# Mutants of a minibinder against a Leptospira MarR regulator

The target is a DNA-binding MarR family transcriptional regulator from Leptospira.

Target sequence: MSRELPKRFRSVRYFDRISSEIADIVRFEMEKLGYPGLTTSHFEILTFLLRSKVPINMTQIAKTIEKTKPTCTVLVNRLVKEGLVERNPSPNDGREWALLLSTDGKKIRKKIVTISAKLLSLQTWGISKENEDILYPILEEIYKHIRNKREN

Starting binder sequence: MTREEVFEKFFEVLKKKAPELTSDEYWFAVDYLRGSSEQAYKHPQYLAENREDLGFFIEGLIENR

All structures and binding outcomes described here are computed, and none is measured.

1. Do D24S and R51Q make the starting binder less effective at binding the target? Prediction: No, far more effective. On binder helix 2, Asp24 forms a salt bridge with target Lys129, whereas Ser24 hydrogen-bonds to target Glu132. Binder position 51, on helix 3, has no stable contact before or after. Elsewhere, binder Gln39 and His43 engage target Ser52 and Val54, while binder Tyr32 leaves target Ser116 and Leu120. Neither mutation can be credited alone. This mutant becomes the working design, the basis for comparison until a better one replaces it.

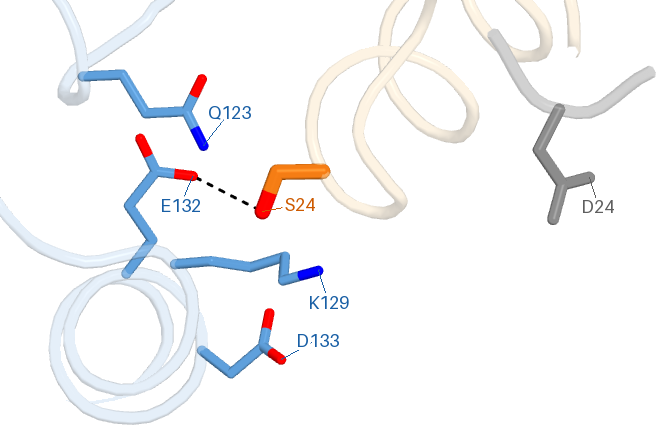
D24S near target Lys129 and Glu132, with the old binder overlaid on the new pose, the old side chain gray, the new one orange and target residues blue. Dashes in these pictures mark polar contacts in a single prediction; the text goes by what most predictions agree on, which may be fewer bonds.

2. Does W27E hurt binding? Prediction: No, it helps. Trp27, on binder helix 2, makes no lasting contact, but Glu27 forms a salt bridge with target Lys129. That attraction appears to outweigh the like charge of nearby target Asp133. Binder Tyr46 also gains a hydrogen bond to the backbone of target Lys53. W27E joins the working design.

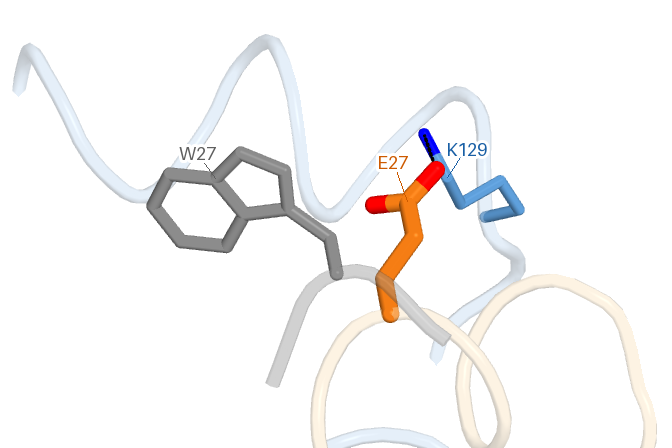
W27E beside target Lys129.

3. What is the expected affinity change for the E59K mutant? Prediction: A large decrease. Glu59, on binder helix 3, pairs with target Lys110. Lysine puts two positive charges together, probably turning attraction into repulsion. Binder Ser36 and Gln39 also lose contacts with target Arg51 and Lys53, respectively. Glu59 stays.

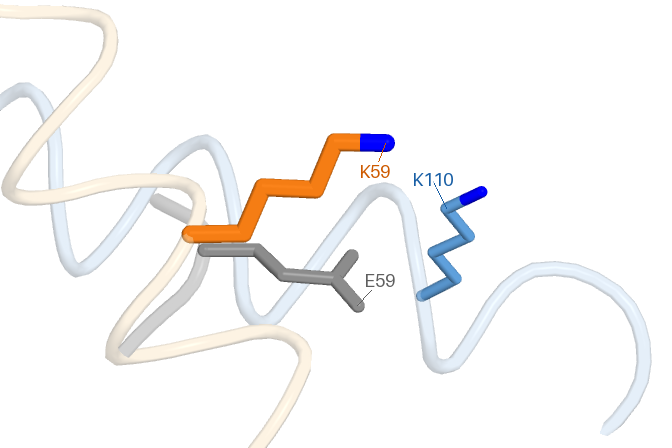
E59K beside target Lys110.

4. Does Y46E make the binder less effective? Prediction: Yes, less effective. From a binder loop, Tyr46 rests against target Lys53 and hydrogen-bonds to its backbone. Glu46 keeps only the packing, and binder Gln39 loses touch with the same lysine. The new acid forms no salt bridge, so an aromatic ring may suit this spot better than an opposite charge. Tyr46 is retained.

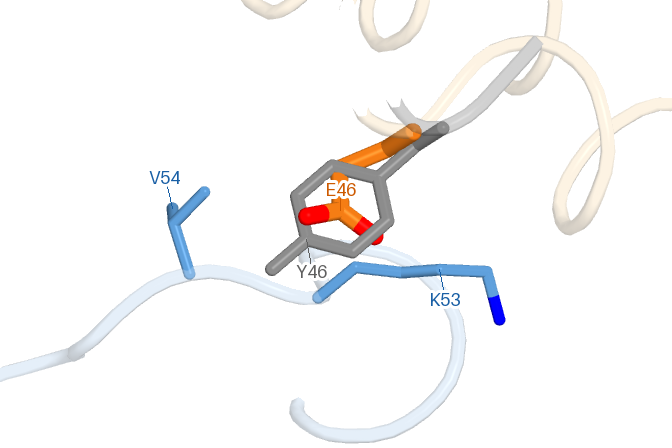
Y46E with target Lys53 and Val54.

5. Do E49W and N50I hurt binding? Prediction: Yes, severely. On binder helix 3, Glu49 forms salt bridges with target Lys53 and Arg109, and Asn50 lies against that lysine. The mutant cannot be placed reliably on the target, so its contacts are unknown. Two hydrophobic side chains plausibly suit this charged patch poorly, though their effects cannot be separated. Neither is kept.

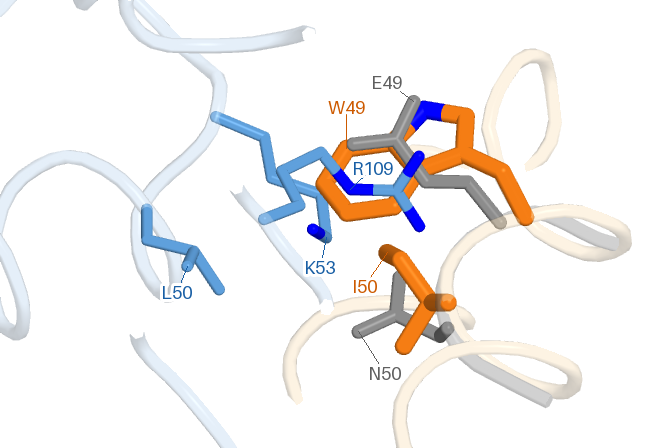
E49W and N50I overlaid on the earlier design's pose, with target Leu50, Lys53 and Arg109.

6. What affinity change is expected for S23N? Prediction: A decrease. Ser23, on binder helix 2, only grazes target Lys129, and Asn23 has no persistent partner. The hydrogen bond from binder Ser36 to target Arg51 also disappears, but the local contacts do not explain the result. Ser23 stays.

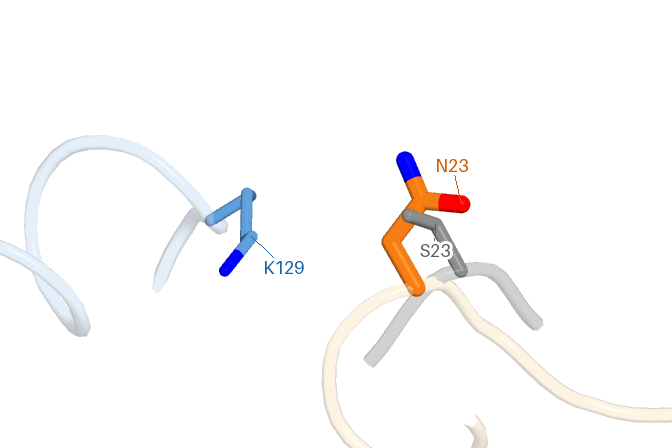
S23N with target Lys129.

7. Do G35V and L61Y render the binder less effective? Prediction: Yes, far less effective. Gly35, on binder helix 2, brushes target Arg51, while Val35 holds no contact. On binder helix 3, Leu61 sits against target Ala117, whereas the larger Tyr61 meets target Ser121. Binder Tyr46 gains contact with target Val54, but binder Tyr32 and Ser36 both lose hydrogen bonds to target Arg51. Added bulk at either position may disturb the fit. Both mutations are dropped.

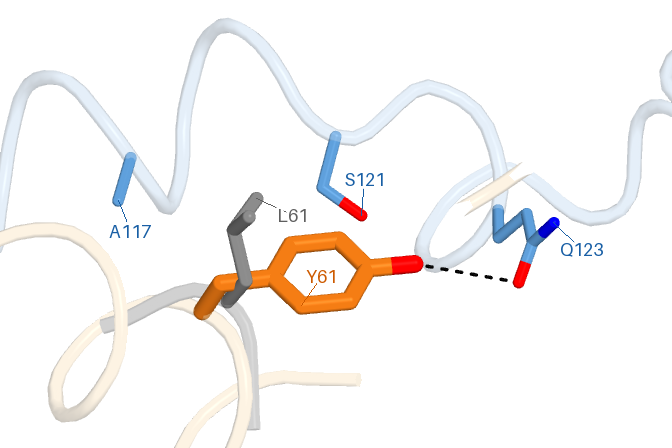
L61Y with target Ala117, Ser121 and Gln123.

8. Does E49R hurt binding? Prediction: Yes, greatly. Binder Arg49 still lies against target Arg109, but the glutamate's salt bridges to target Lys53 and Arg109 give way to a cluster of positive charges. New hydrogen bonds elsewhere, including one from binder Asn50 to target Lys53, apparently cannot offset the likely repulsion. Glu49 remains.

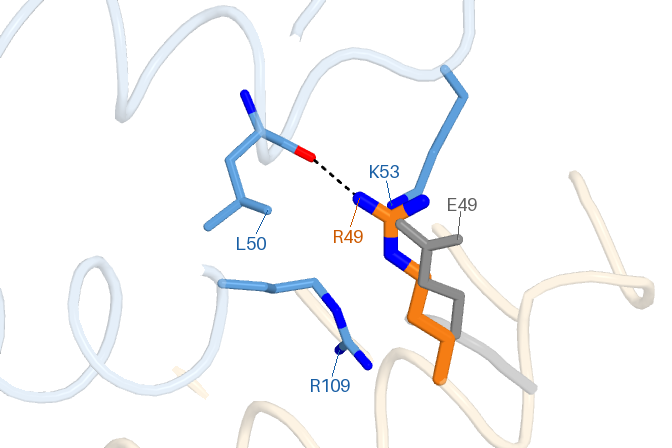
E49R with target Leu50, Lys53 and Arg109.

9. What is the expected affinity change for F56I? Prediction: A decrease. On binder helix 3, both Phe56 and Ile56 pack against target Lys110 and Val113. That lysine, however, switches its salt bridge from binder Glu59 to binder Glu52. The broad ring may cover this surface and position the lysine better than a smaller, branched side chain. Phe56 stays.

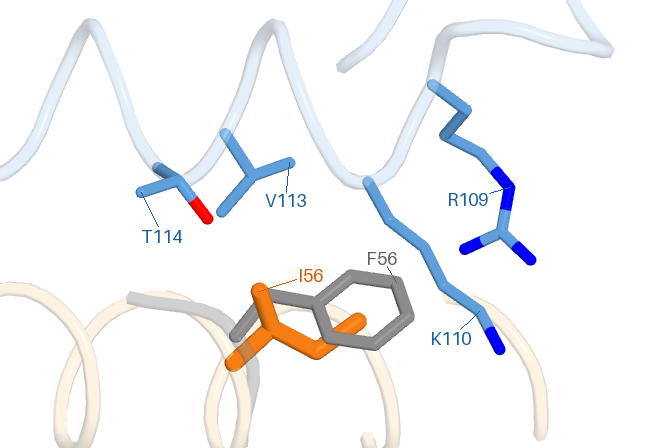
F56I with target Arg109, Lys110, Val113 and Thr114.

10. Does F56T make the binder less effective? Prediction: Yes, less effective. Binder Thr56 still reaches target Lys110 and Val113, and the lysine again trades binder Glu59 for Glu52. Like isoleucine, threonine touches the same residues as phenylalanine but probably offers them less nonpolar surface. The working design is unchanged.

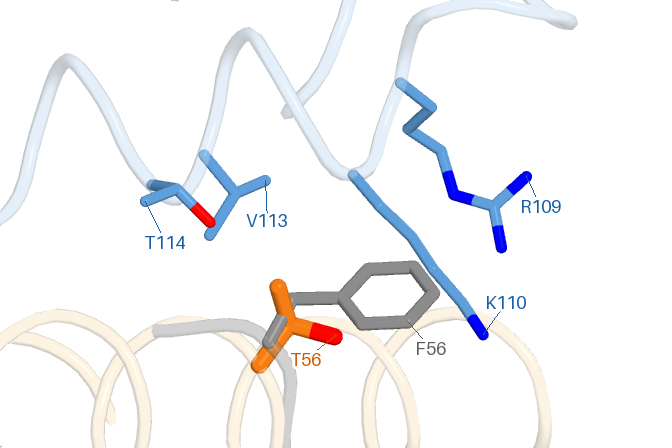
F56T with target Arg109, Lys110, Val113 and Thr114.

11. Does D53W hurt binding? Prediction: Yes, severely. Asp53, on binder helix 3, forms salt bridges with both Lys53 and Arg109 of the target. No dependable arrangement of the complex emerges with tryptophan, which removes the charge and adds a large ring. Either change could be responsible. Asp53 is kept.

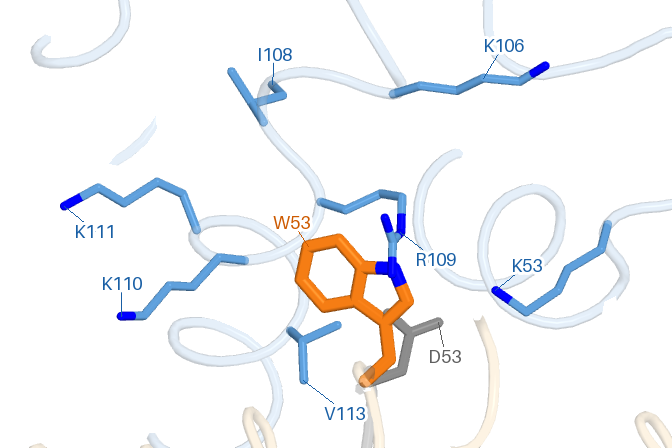
D53W overlaid on the earlier design's pose, with target residues including Lys53, Arg109, Lys110 and Val113.

12. What affinity change is expected for E52S with D53T? Prediction: A large decrease. Binder Glu52 and Asp53, neighbours on helix 3, both pair with target Arg109, and the aspartate also pairs with target Lys53. The mutant sits differently on the target, with binder Ser52 unengaged and Thr53 just skimming target Thr73. This suggests that the acids together help fix the binder's position. Both acids stay.

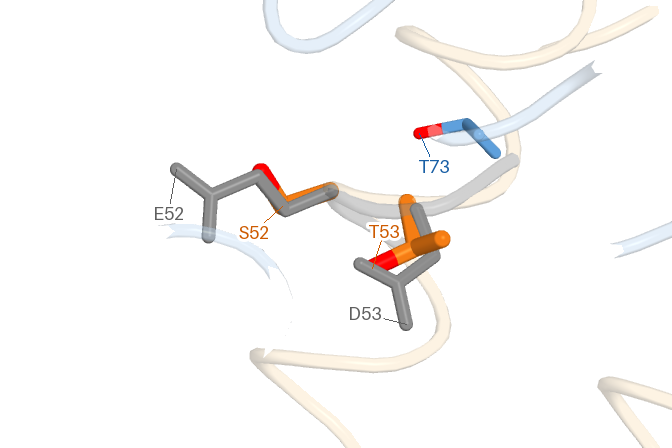
E52S and D53T with target Thr73, the old binder overlaid on the new pose.

13. Does F56G render the binder less effective? Prediction: Yes, far less effective. Without a side chain, binder Gly56 scarcely reaches target Val113 and no longer meets target Lys110, which also loses its salt bridge to binder Glu59. The penalty exceeds that for isoleucine or threonine, consistent with a need for packing here. Glycine may also loosen the helix. Phe56 remains.

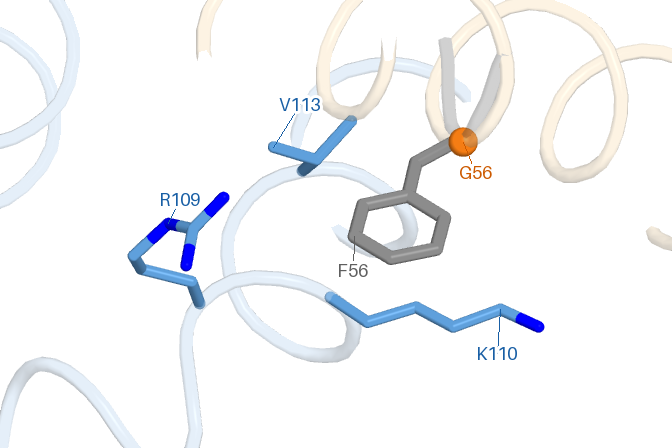
F56G with target Arg109, Lys110 and Val113.

14. Does Q39D hurt binding? Prediction: Yes, greatly. Gln39, on binder helix 2, lies against target Ser52 and Lys53 and hydrogen-bonds to the serine's backbone. Asp39 makes only glancing contact with target Arg51, which loses its hydrogen bonds to binder Tyr32 and Ser36. Glutamine's reach and neutral amide seem to fit here better than a short acid. Gln39 stays.

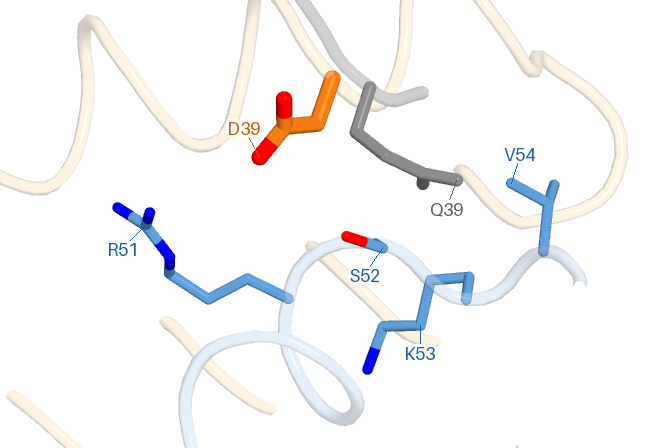
Q39D with target Arg51, Ser52, Lys53 and Val54.

15. What is the expected affinity change for E52Q with F56Q? Prediction: A large decrease. Binder Gln52 hardly touches target Arg109, where glutamate forms a salt bridge. Binder Gln56 keeps the ring's packing partners and adds a hydrogen bond to target Thr114, but binder Glu59 separates from target Lys110. The new bond apparently cannot repay the combined loss of charge and aromatic surface. Neither mutation is kept.

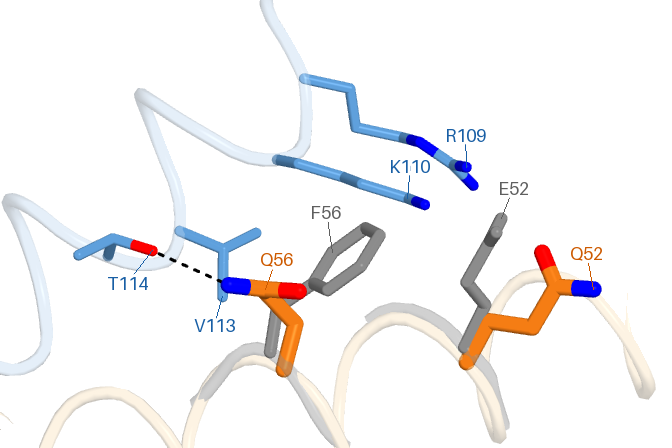
E52Q and F56Q with target Arg109, Lys110, Val113 and Thr114.

16. Does F28L make the binder less effective? Prediction: No, more effective. On binder helix 2, Leu28 rests against target Leu120 and Ser121, just as Phe28 does. Binder Tyr46 gains packing with target Val54 but loses its hydrogen bond to the backbone of target Lys53, and binder Gln39 also leaves that lysine. Leucine may fit more comfortably, though the contacts give no clear reason. F28L enters the working design.

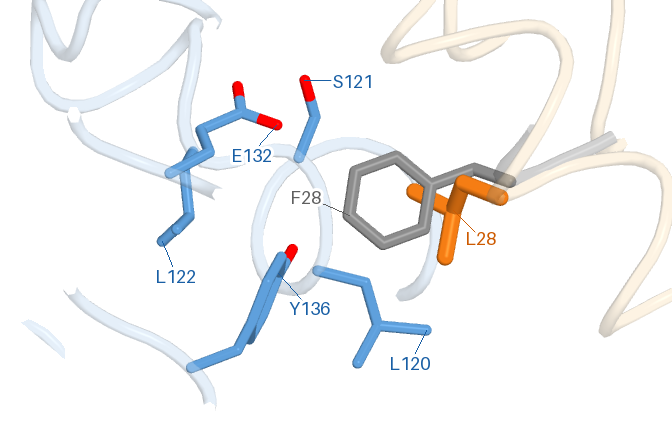
F28L with target Leu120, Ser121, Leu122, Glu132 and Tyr136.

17. Does Q39F hurt binding? Prediction: Yes, severely. Binder Phe39 packs against target Ser52 and Lys53 but cannot make glutamine's hydrogen bond to the serine's backbone. Binder His43 and Tyr46 lose target Val54, and binder Ser36 loses its bond to target Arg51. Together with Q39D, this suggests that the amide helps seat this whole region. Gln39 is retained.

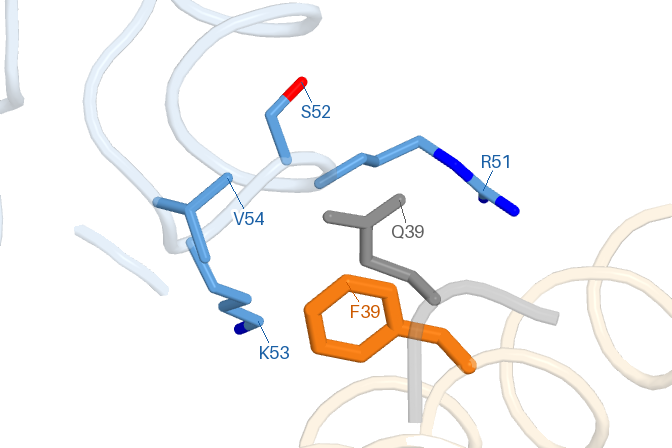
Q39F with target Arg51, Ser52, Lys53 and Val54.

18. What affinity change is expected for E52K with F57V? Prediction: A large decrease. On binder helix 3, Glu52 pairs with target Arg109, while Phe57 covers target Val113, Ala117 and Leu120. The mutant's placement is too uncertain to assign contacts. Charge reversal and reduced hydrophobic cover could both contribute. The working design keeps Glu52 and Phe57.

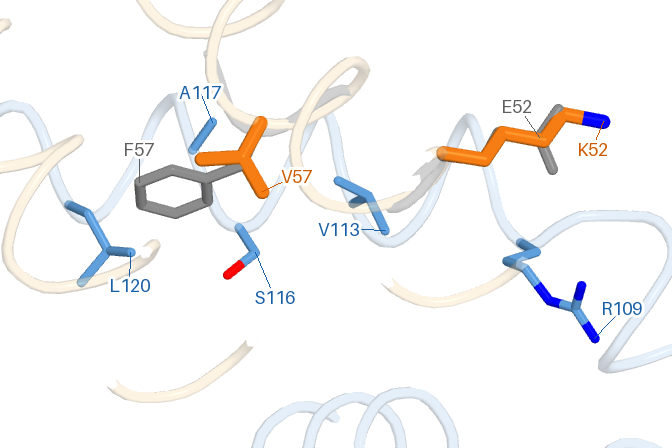
E52K and F57V with target Arg109, Val113, Ser116, Ala117 and Leu120.

19. Do S36D and E52Q render the binder less effective? Prediction: Yes, less effective. On binder helix 2, Asp36 turns serine's hydrogen bond with target Arg51 into a salt bridge. Binder Gln52 makes the opposite exchange at target Arg109. The lost bridge may matter more than the new one, but neither mutation is tested alone. Both are dropped.

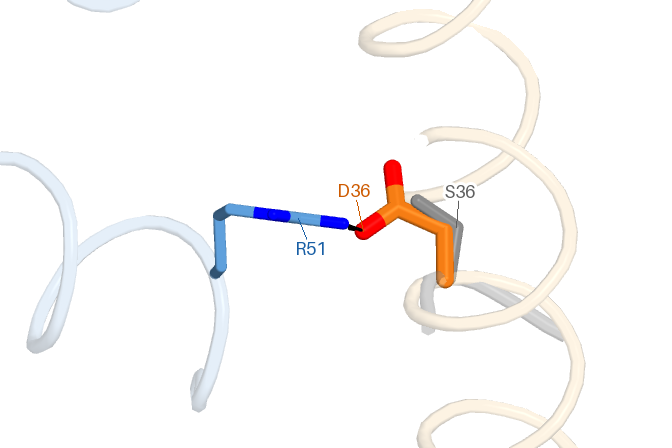
S36D beside target Arg51.

The best design overall is mutant 16, which carries D24S, W27E, F28L and R51Q. It is predicted to bind far better than the starting binder, and its interface is modelled with confidence.

Final binder sequence: MTREEVFEKFFEVLKKKAPELTSSEYELAVDYLRGSSEQAYKHPQYLAENQEDLGFFIEGLIENR

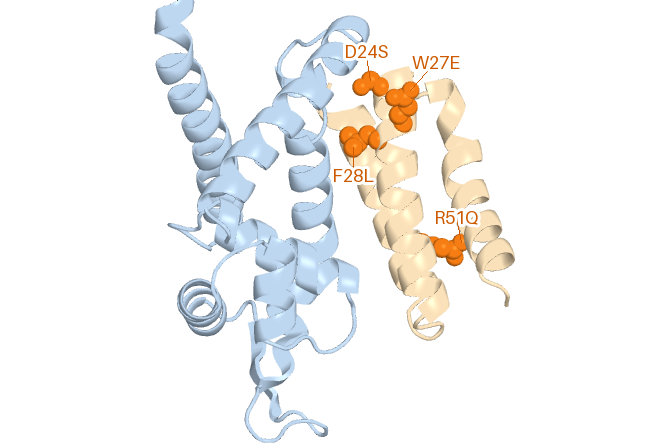
The whole final complex, with the target pale blue, the binder pale orange and side chains that differ from the start as orange spheres.

The predictions favor an acidic face on binder helix 3, with Glu49, Glu52, Asp53 and Glu59 meeting the target's Lys53, Arg109 and Lys110. Beside these acids, binder Phe56 outperforms every replacement tried. Binder Phe57 and Leu61 cover the nonpolar surface around target Ala117, although each is changed only alongside another mutation.

On binder helix 2, the predictions favor an acid at position 27 for target Lys129, leucine over phenylalanine at 28 for target Leu120 and Ser121, and glutamine at 39 for the backbone of target Ser52. They also favor keeping binder Ser23 and the loop residue Tyr46, while binder Ser24 and Gln51 are supported only as a pair. They argue against positive or bulky hydrophobic side chains in place of the helix 3 acids, against shrinking Phe56 or giving up the Gln39 amide, and against enlarging binder positions 35 and 61 together.